The starting design is a 68-residue minibinder against an antibiotic biosynthesis monooxygenase from a Chthoniobacterales bacterium. Its two helices lie across a surface of target strands and helices.

Target: MTKTFLCLSTAALLAAQSLFAAGDPDVSPLTPEIKAKLHSEVVTMVAEVSLTPEGVARVKSEGPAYIAKSRKEPGCIQYQLQFEAKDPGHIFWYEQYANSAAFDKHVTSAYSKAWVAMLEPLSTKPIVIHFLNKIEHVEN

Starting design: SREEKLAMLRKLSRHYDFYEAQKRETVREAAANPTRENLRNARGYLFIYGILAEVAAGAMARLIEELL

On the binder's first helix, His15 and Tyr19 hydrogen-bond to target Glu120. On its second, Tyr45 and Tyr49 hydrogen-bond to a target strand's backbone, Ile48 and Leu52 cover target Ile129, and Arg43 pairs with target Asp104. All structures and effects on binding here are computed, not measured. Mutations always refer to the binder.

## Design 1

Problem: What follows from leucine 12 to valine, arginine 40 to phenylalanine, isoleucine 48 to valine and tyrosine 49 to proline?

Solution: Predicted affinity falls sharply, and no reliable pose emerges. Proline probably disrupts the helix, besides removing Tyr49's hydrogen bond to target Ile129.

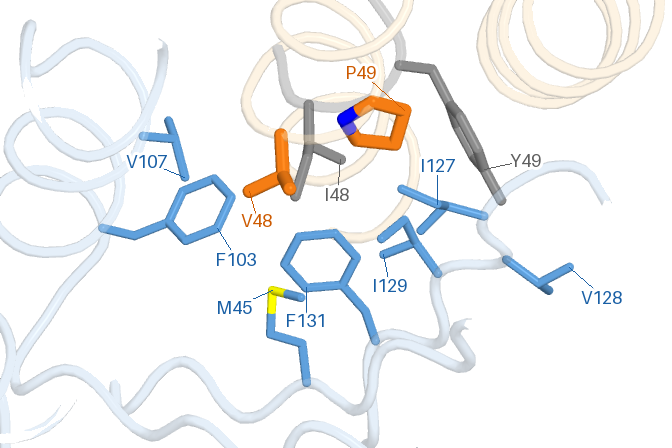
Overlay of isoleucine 48 to valine and tyrosine 49 to proline near target Met45 and Ile129, with old side chains gray, new ones orange and target residues blue. In every panel, a dashed line is a polar contact in that particular model; the text counts only contacts that most of the models share.

## Design 2

Problem: How do asparagine 41 to tyrosine and tyrosine 45 to isoleucine fare?

Solution: The design ranks lower. Both new residues touch target Phe131, but hydrogen bonds to its backbone and to target Asn133 vanish. Greasy contact apparently cannot replace them.

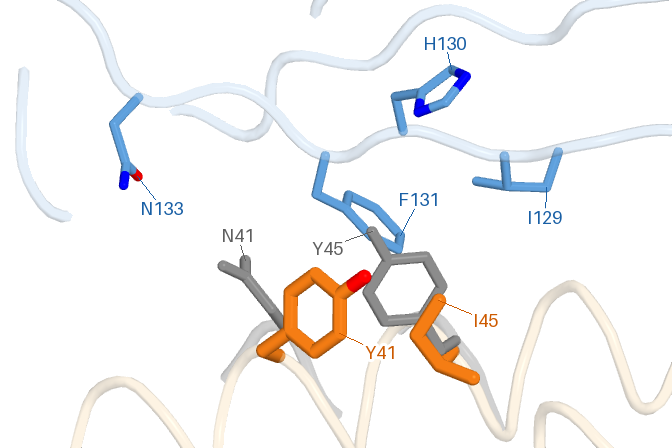
Asparagine 41 to tyrosine and tyrosine 45 to isoleucine beside target Phe131 and Asn133.

## Design 3

Problem: What about leucine 12 to lysine, glutamate 37 to isoleucine, asparagine 41 to threonine and arginine 43 to glutamine?

Solution: The design badly underperforms in silico, leaving its placement uncertain. Neutral glutamine cannot reproduce Arg43's salt bridge to target Asp104, one possible cause.

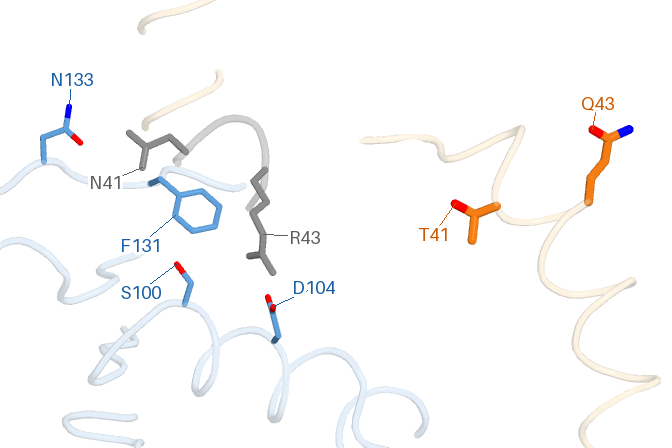
Overlay of asparagine 41 to threonine and arginine 43 to glutamine near target Asp104 and Asn133.

## Design 4

Problem: What do glycine 44 to alanine and isoleucine 48 to valine do?

Solution: Predicted affinity hardly moves, so the starting design stays. Both residues pack against target Phe131, perhaps offsetting lost contacts with target Met45 and Asn133.

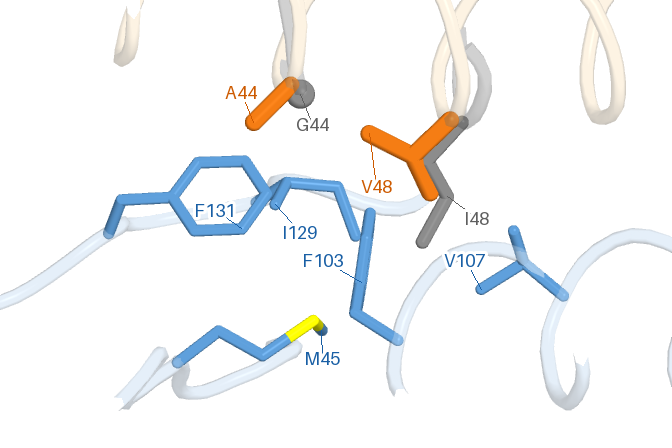
Glycine 44 to alanine and isoleucine 48 to valine near target Met45 and Phe131.

## Design 5

Problem: How does the binder take lysine 11 to tyrosine, tyrosine 19 to phenylalanine, isoleucine 48 to methionine and leucine 52 to valine?

Solution: It is predicted to bind much more weakly, with no dependable pose. Phenylalanine lacks the hydroxyl Tyr19 offers target Glu120, and valine may fall short of target Ile127.

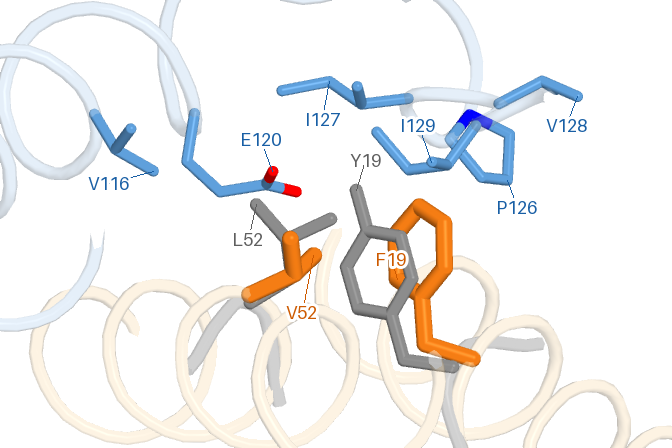
Overlay of tyrosine 19 to phenylalanine and leucine 52 to valine near target Glu120 and Ile127.

## Design 6

Problem: What comes of tyrosine 19 to arginine, arginine 43 to methionine, phenylalanine 47 to methionine and isoleucine 48 to leucine?

Solution: The design ranks far lower and cannot be placed reliably. Giving up both Tyr19's ring against target Pro126 and Arg43's salt bridge may be responsible.

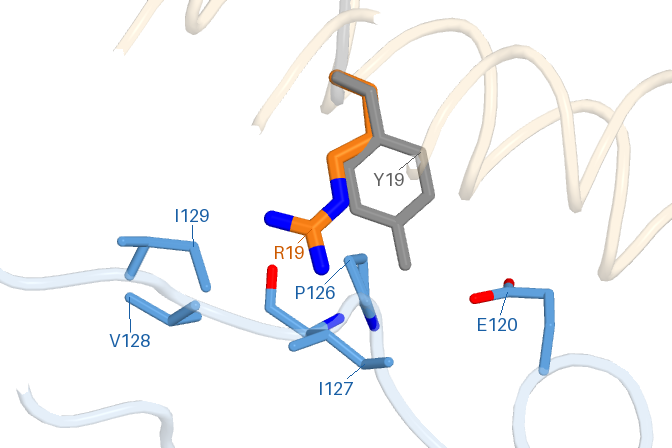
Overlay of tyrosine 19 to arginine near target Glu120 and Pro126.

## Design 7

Problem: How do glutamate 37 to arginine and glycine 44 to leucine fare?

Solution: The design outperforms in silico and becomes the running best. In a shifted pose, Arg37 forms a salt bridge with target Glu41. Leu44 packs against target Val43, Phe103 and Phe131, a hydrophobic patch that glycine scarcely reached. Either mutation, or both, could explain the gain.

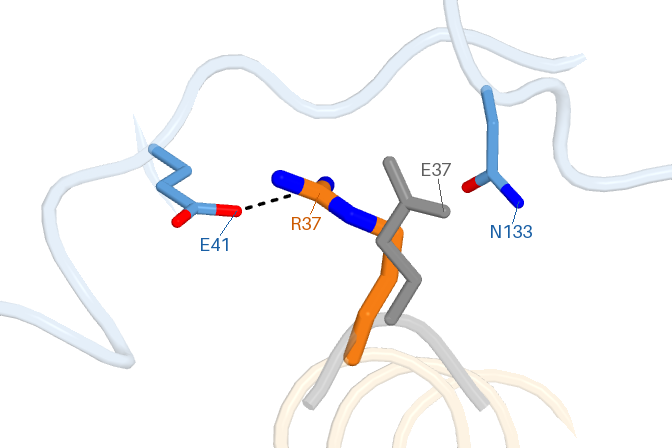
Overlay of glutamate 37 to arginine beside target Glu41 and Asn133.

## Design 8

Problem: What do phenylalanine 47 to leucine and isoleucine 48 to valine do?

Solution: The design ranks level with the running best and is set aside. The smaller residues release target Met45, Phe103 and Thr108 but still cover target Val107, Ile129 and Phe131. Added binder contacts with target Glu120 may compensate.

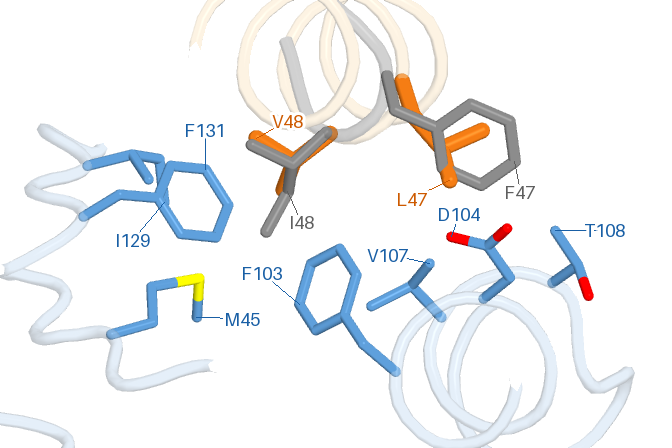
Phenylalanine 47 to leucine and isoleucine 48 to valine near target Val107 and Ile129.

## Design 9

Problem: What about histidine 15 to asparagine, leucine 44 to histidine, isoleucine 48 to arginine and glutamate 54 to aspartate?

Solution: These are predicted to impair binding severely, and the pose is unresolved. Polar histidine and charged arginine likely suit the hydrophobic patch around target Phe103 poorly.

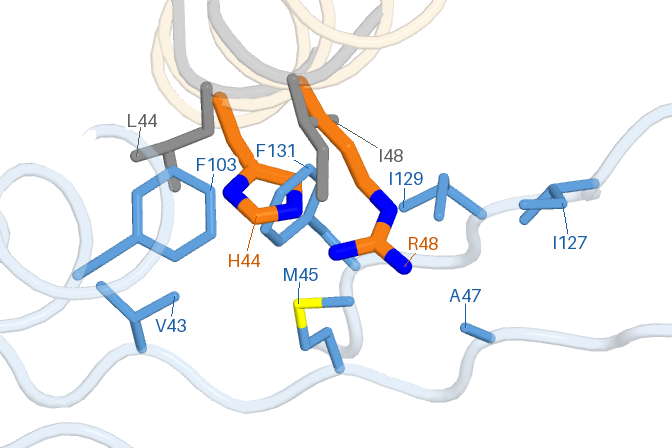
Overlay of leucine 44 to histidine and isoleucine 48 to arginine near target Phe103 and Phe131.

## Design 10

Problem: What follows from phenylalanine 47 to isoleucine and leucine 52 to alanine?

Solution: Predicted affinity falls. Ile47 keeps only target Phe103, while Ala52 loses leucine's hold on target Val116, Ile127 and Ile129, suggesting too little bulk remains. Arg37's salt bridge also disappears.

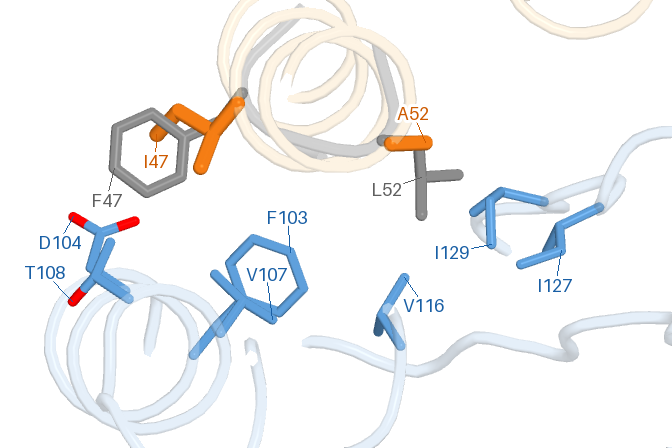
Phenylalanine 47 to isoleucine and leucine 52 to alanine near target Phe103 and Ile127.

## Design 11

Problem: How does the binder take methionine 8 to isoleucine, phenylalanine 18 to alanine, leucine 39 to lysine and tyrosine 45 to methionine?

Solution: It ranks far lower. The pose moves, and none of the new residues holds a lasting contact. Phe18 and Tyr45 had covered target Val128 and Phe131, so losing their rings probably matters.

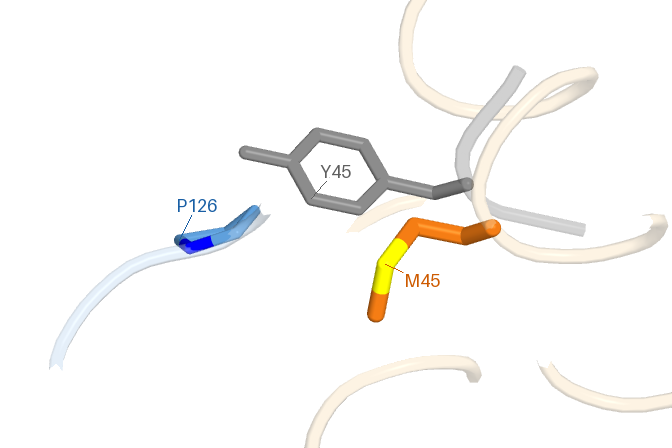
Overlay of tyrosine 45 to methionine, with target Pro126.

## Design 12

Problem: What comes of tyrosine 19 to arginine, leucine 39 to serine, leucine 44 to isoleucine and phenylalanine 47 to asparagine?

Solution: Predicted affinity falls steeply, without a trustworthy pose. Arginine could pair with target Glu120 but may not pack like tyrosine, and asparagine is a poor partner for target Val107.

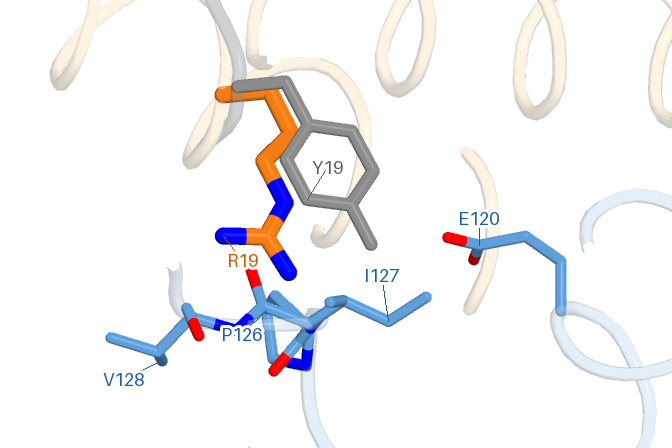
Overlay of tyrosine 19 to arginine near target Glu120 and Ile127.

## Design 13

Problem: What do tyrosine 19 to phenylalanine and leucine 39 to alanine do?

Solution: The binder is predicted to bind much more weakly. It shifts, and Phe19 meets target Leu19, abandoning the hydrogen bonds to target Glu120 and Ile127. Since Leu39 made little contact, the missing hydroxyl is the likelier cause.

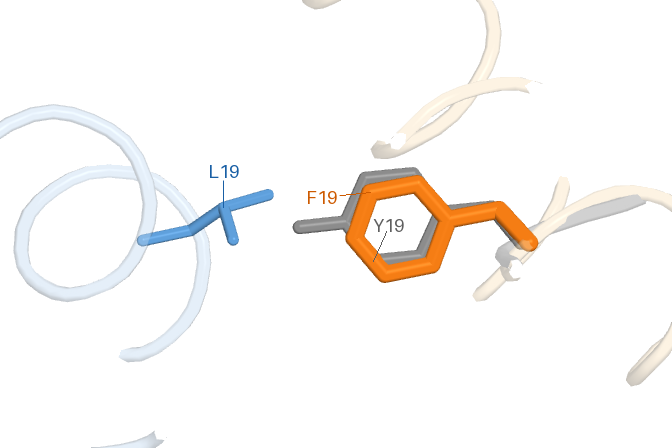
Overlay of tyrosine 19 to phenylalanine beside target Leu19.

## Design 14

Problem: What about tyrosine 19 to valine, proline 34 to isoleucine, leucine 46 to isoleucine and valine 55 to tryptophan?

Solution: The design underperforms heavily in silico and finds no convincing pose. Valine lacks Tyr19's reach and hydroxyl, and tryptophan may crowd target Val116 and Ala117.

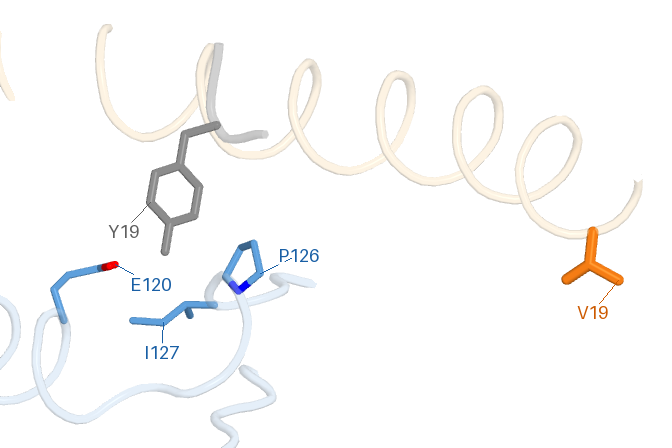
Overlay of tyrosine 19 to valine near target Glu120, Pro126 and Ile127.

## Design 15

Problem: How do arginine 36 to glutamate, tyrosine 45 to serine, phenylalanine 47 to arginine and isoleucine 48 to alanine fare?

Solution: They are predicted to impair binding. In a shifted pose, Arg47 gains a salt bridge to target Asp104, but Arg37 loses its own. Ser45 and Ala48 touch only target Phe131, and that thinner packing probably contributes.

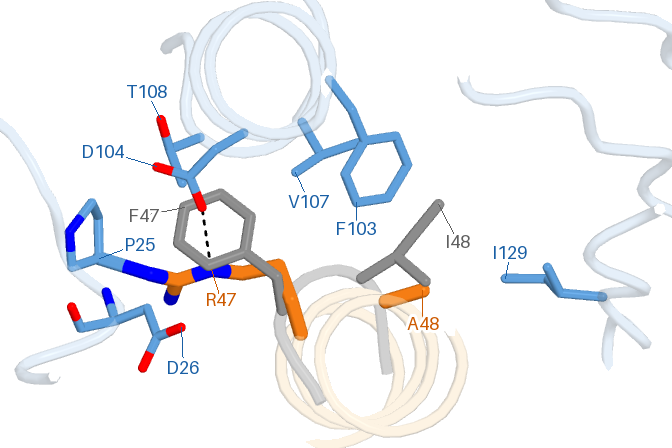
Phenylalanine 47 to arginine and isoleucine 48 to alanine near target Asp104 and Ile129.

## Design 16

Problem: What follows from glutamate 20 to valine, arginine 36 to proline, valine 55 to isoleucine and alanine 56 to valine?

Solution: Predicted affinity rises, making this the running best. Pro36 trades target Leu38 for Ile34, Ile55 additionally reaches target Lys113, and Val56 packs against target Glu120. Val20 makes no lasting contact. Modestly larger side chains at 55 and 56 may fill spare room, though no mutation is tested alone.

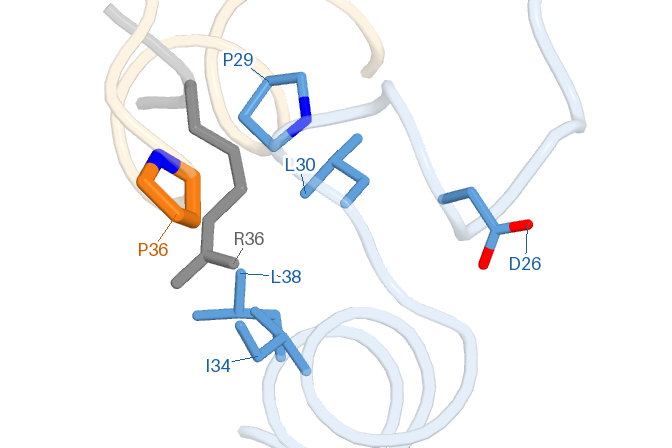
Arginine 36 to proline near target Ile34 and Leu38.

## Design 17

Problem: What comes of tyrosine 19 to phenylalanine, proline 36 to leucine, arginine 43 to histidine and leucine 46 to phenylalanine?

Solution: The design ranks far lower, with its placement in doubt. Removing Tyr19's hydroxyl and Arg43's dependable charge plausibly weakens the pairings with target Glu120 and Asp104.

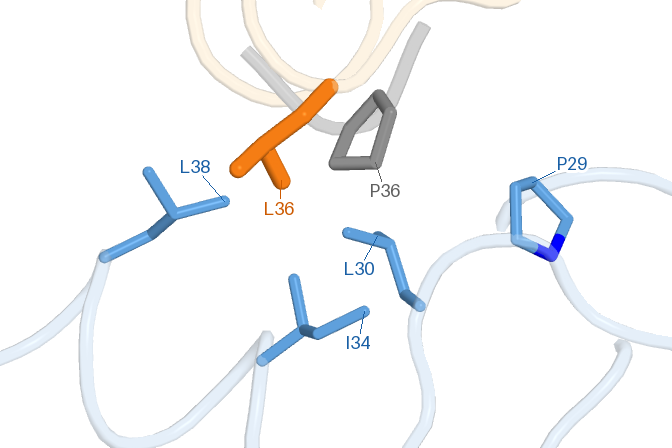
Overlay of proline 36 to leucine near target Pro29, Ile34 and Leu38.

## What the target wants

Design 16, which retains the mutations of design 7, is the overall best and is predicted to bind much more tightly than the start.

Final design: SREEKLAMLRKLSRHYDFYVAQKRETVREAAANPTPRNLRNARLYLFIYGILAEIVAGAMARLIEELL

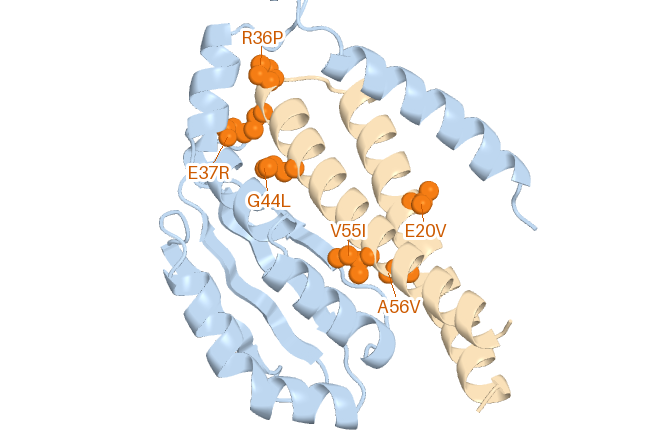
The final complex, with the target pale blue, the binder pale orange and mutated side chains as orange spheres.

The predictions favor a hydrophobic center on the binder's second helix. Leu44, Phe47, Ile48 and Leu52 cover target Phe103, Val107, Ile129 and Phe131, with Ile55 and Val56 extending along the target helix toward its Glu120. Leucine at 47 and valine at 48 appear tolerable.

Around that center, they favor Tyr19, Tyr45 and Tyr49 hydrogen-bonding to the target's backbone, His15 and Tyr19 engaging target Glu120, and Arg37 and Arg43 facing target Glu41 and Asp104.

They argue against polar or tiny residues in the center, proline at 49 and, most consistently, replacing Tyr19. Every design lacking that tyrosine ranks far lower, although each also carries other mutations.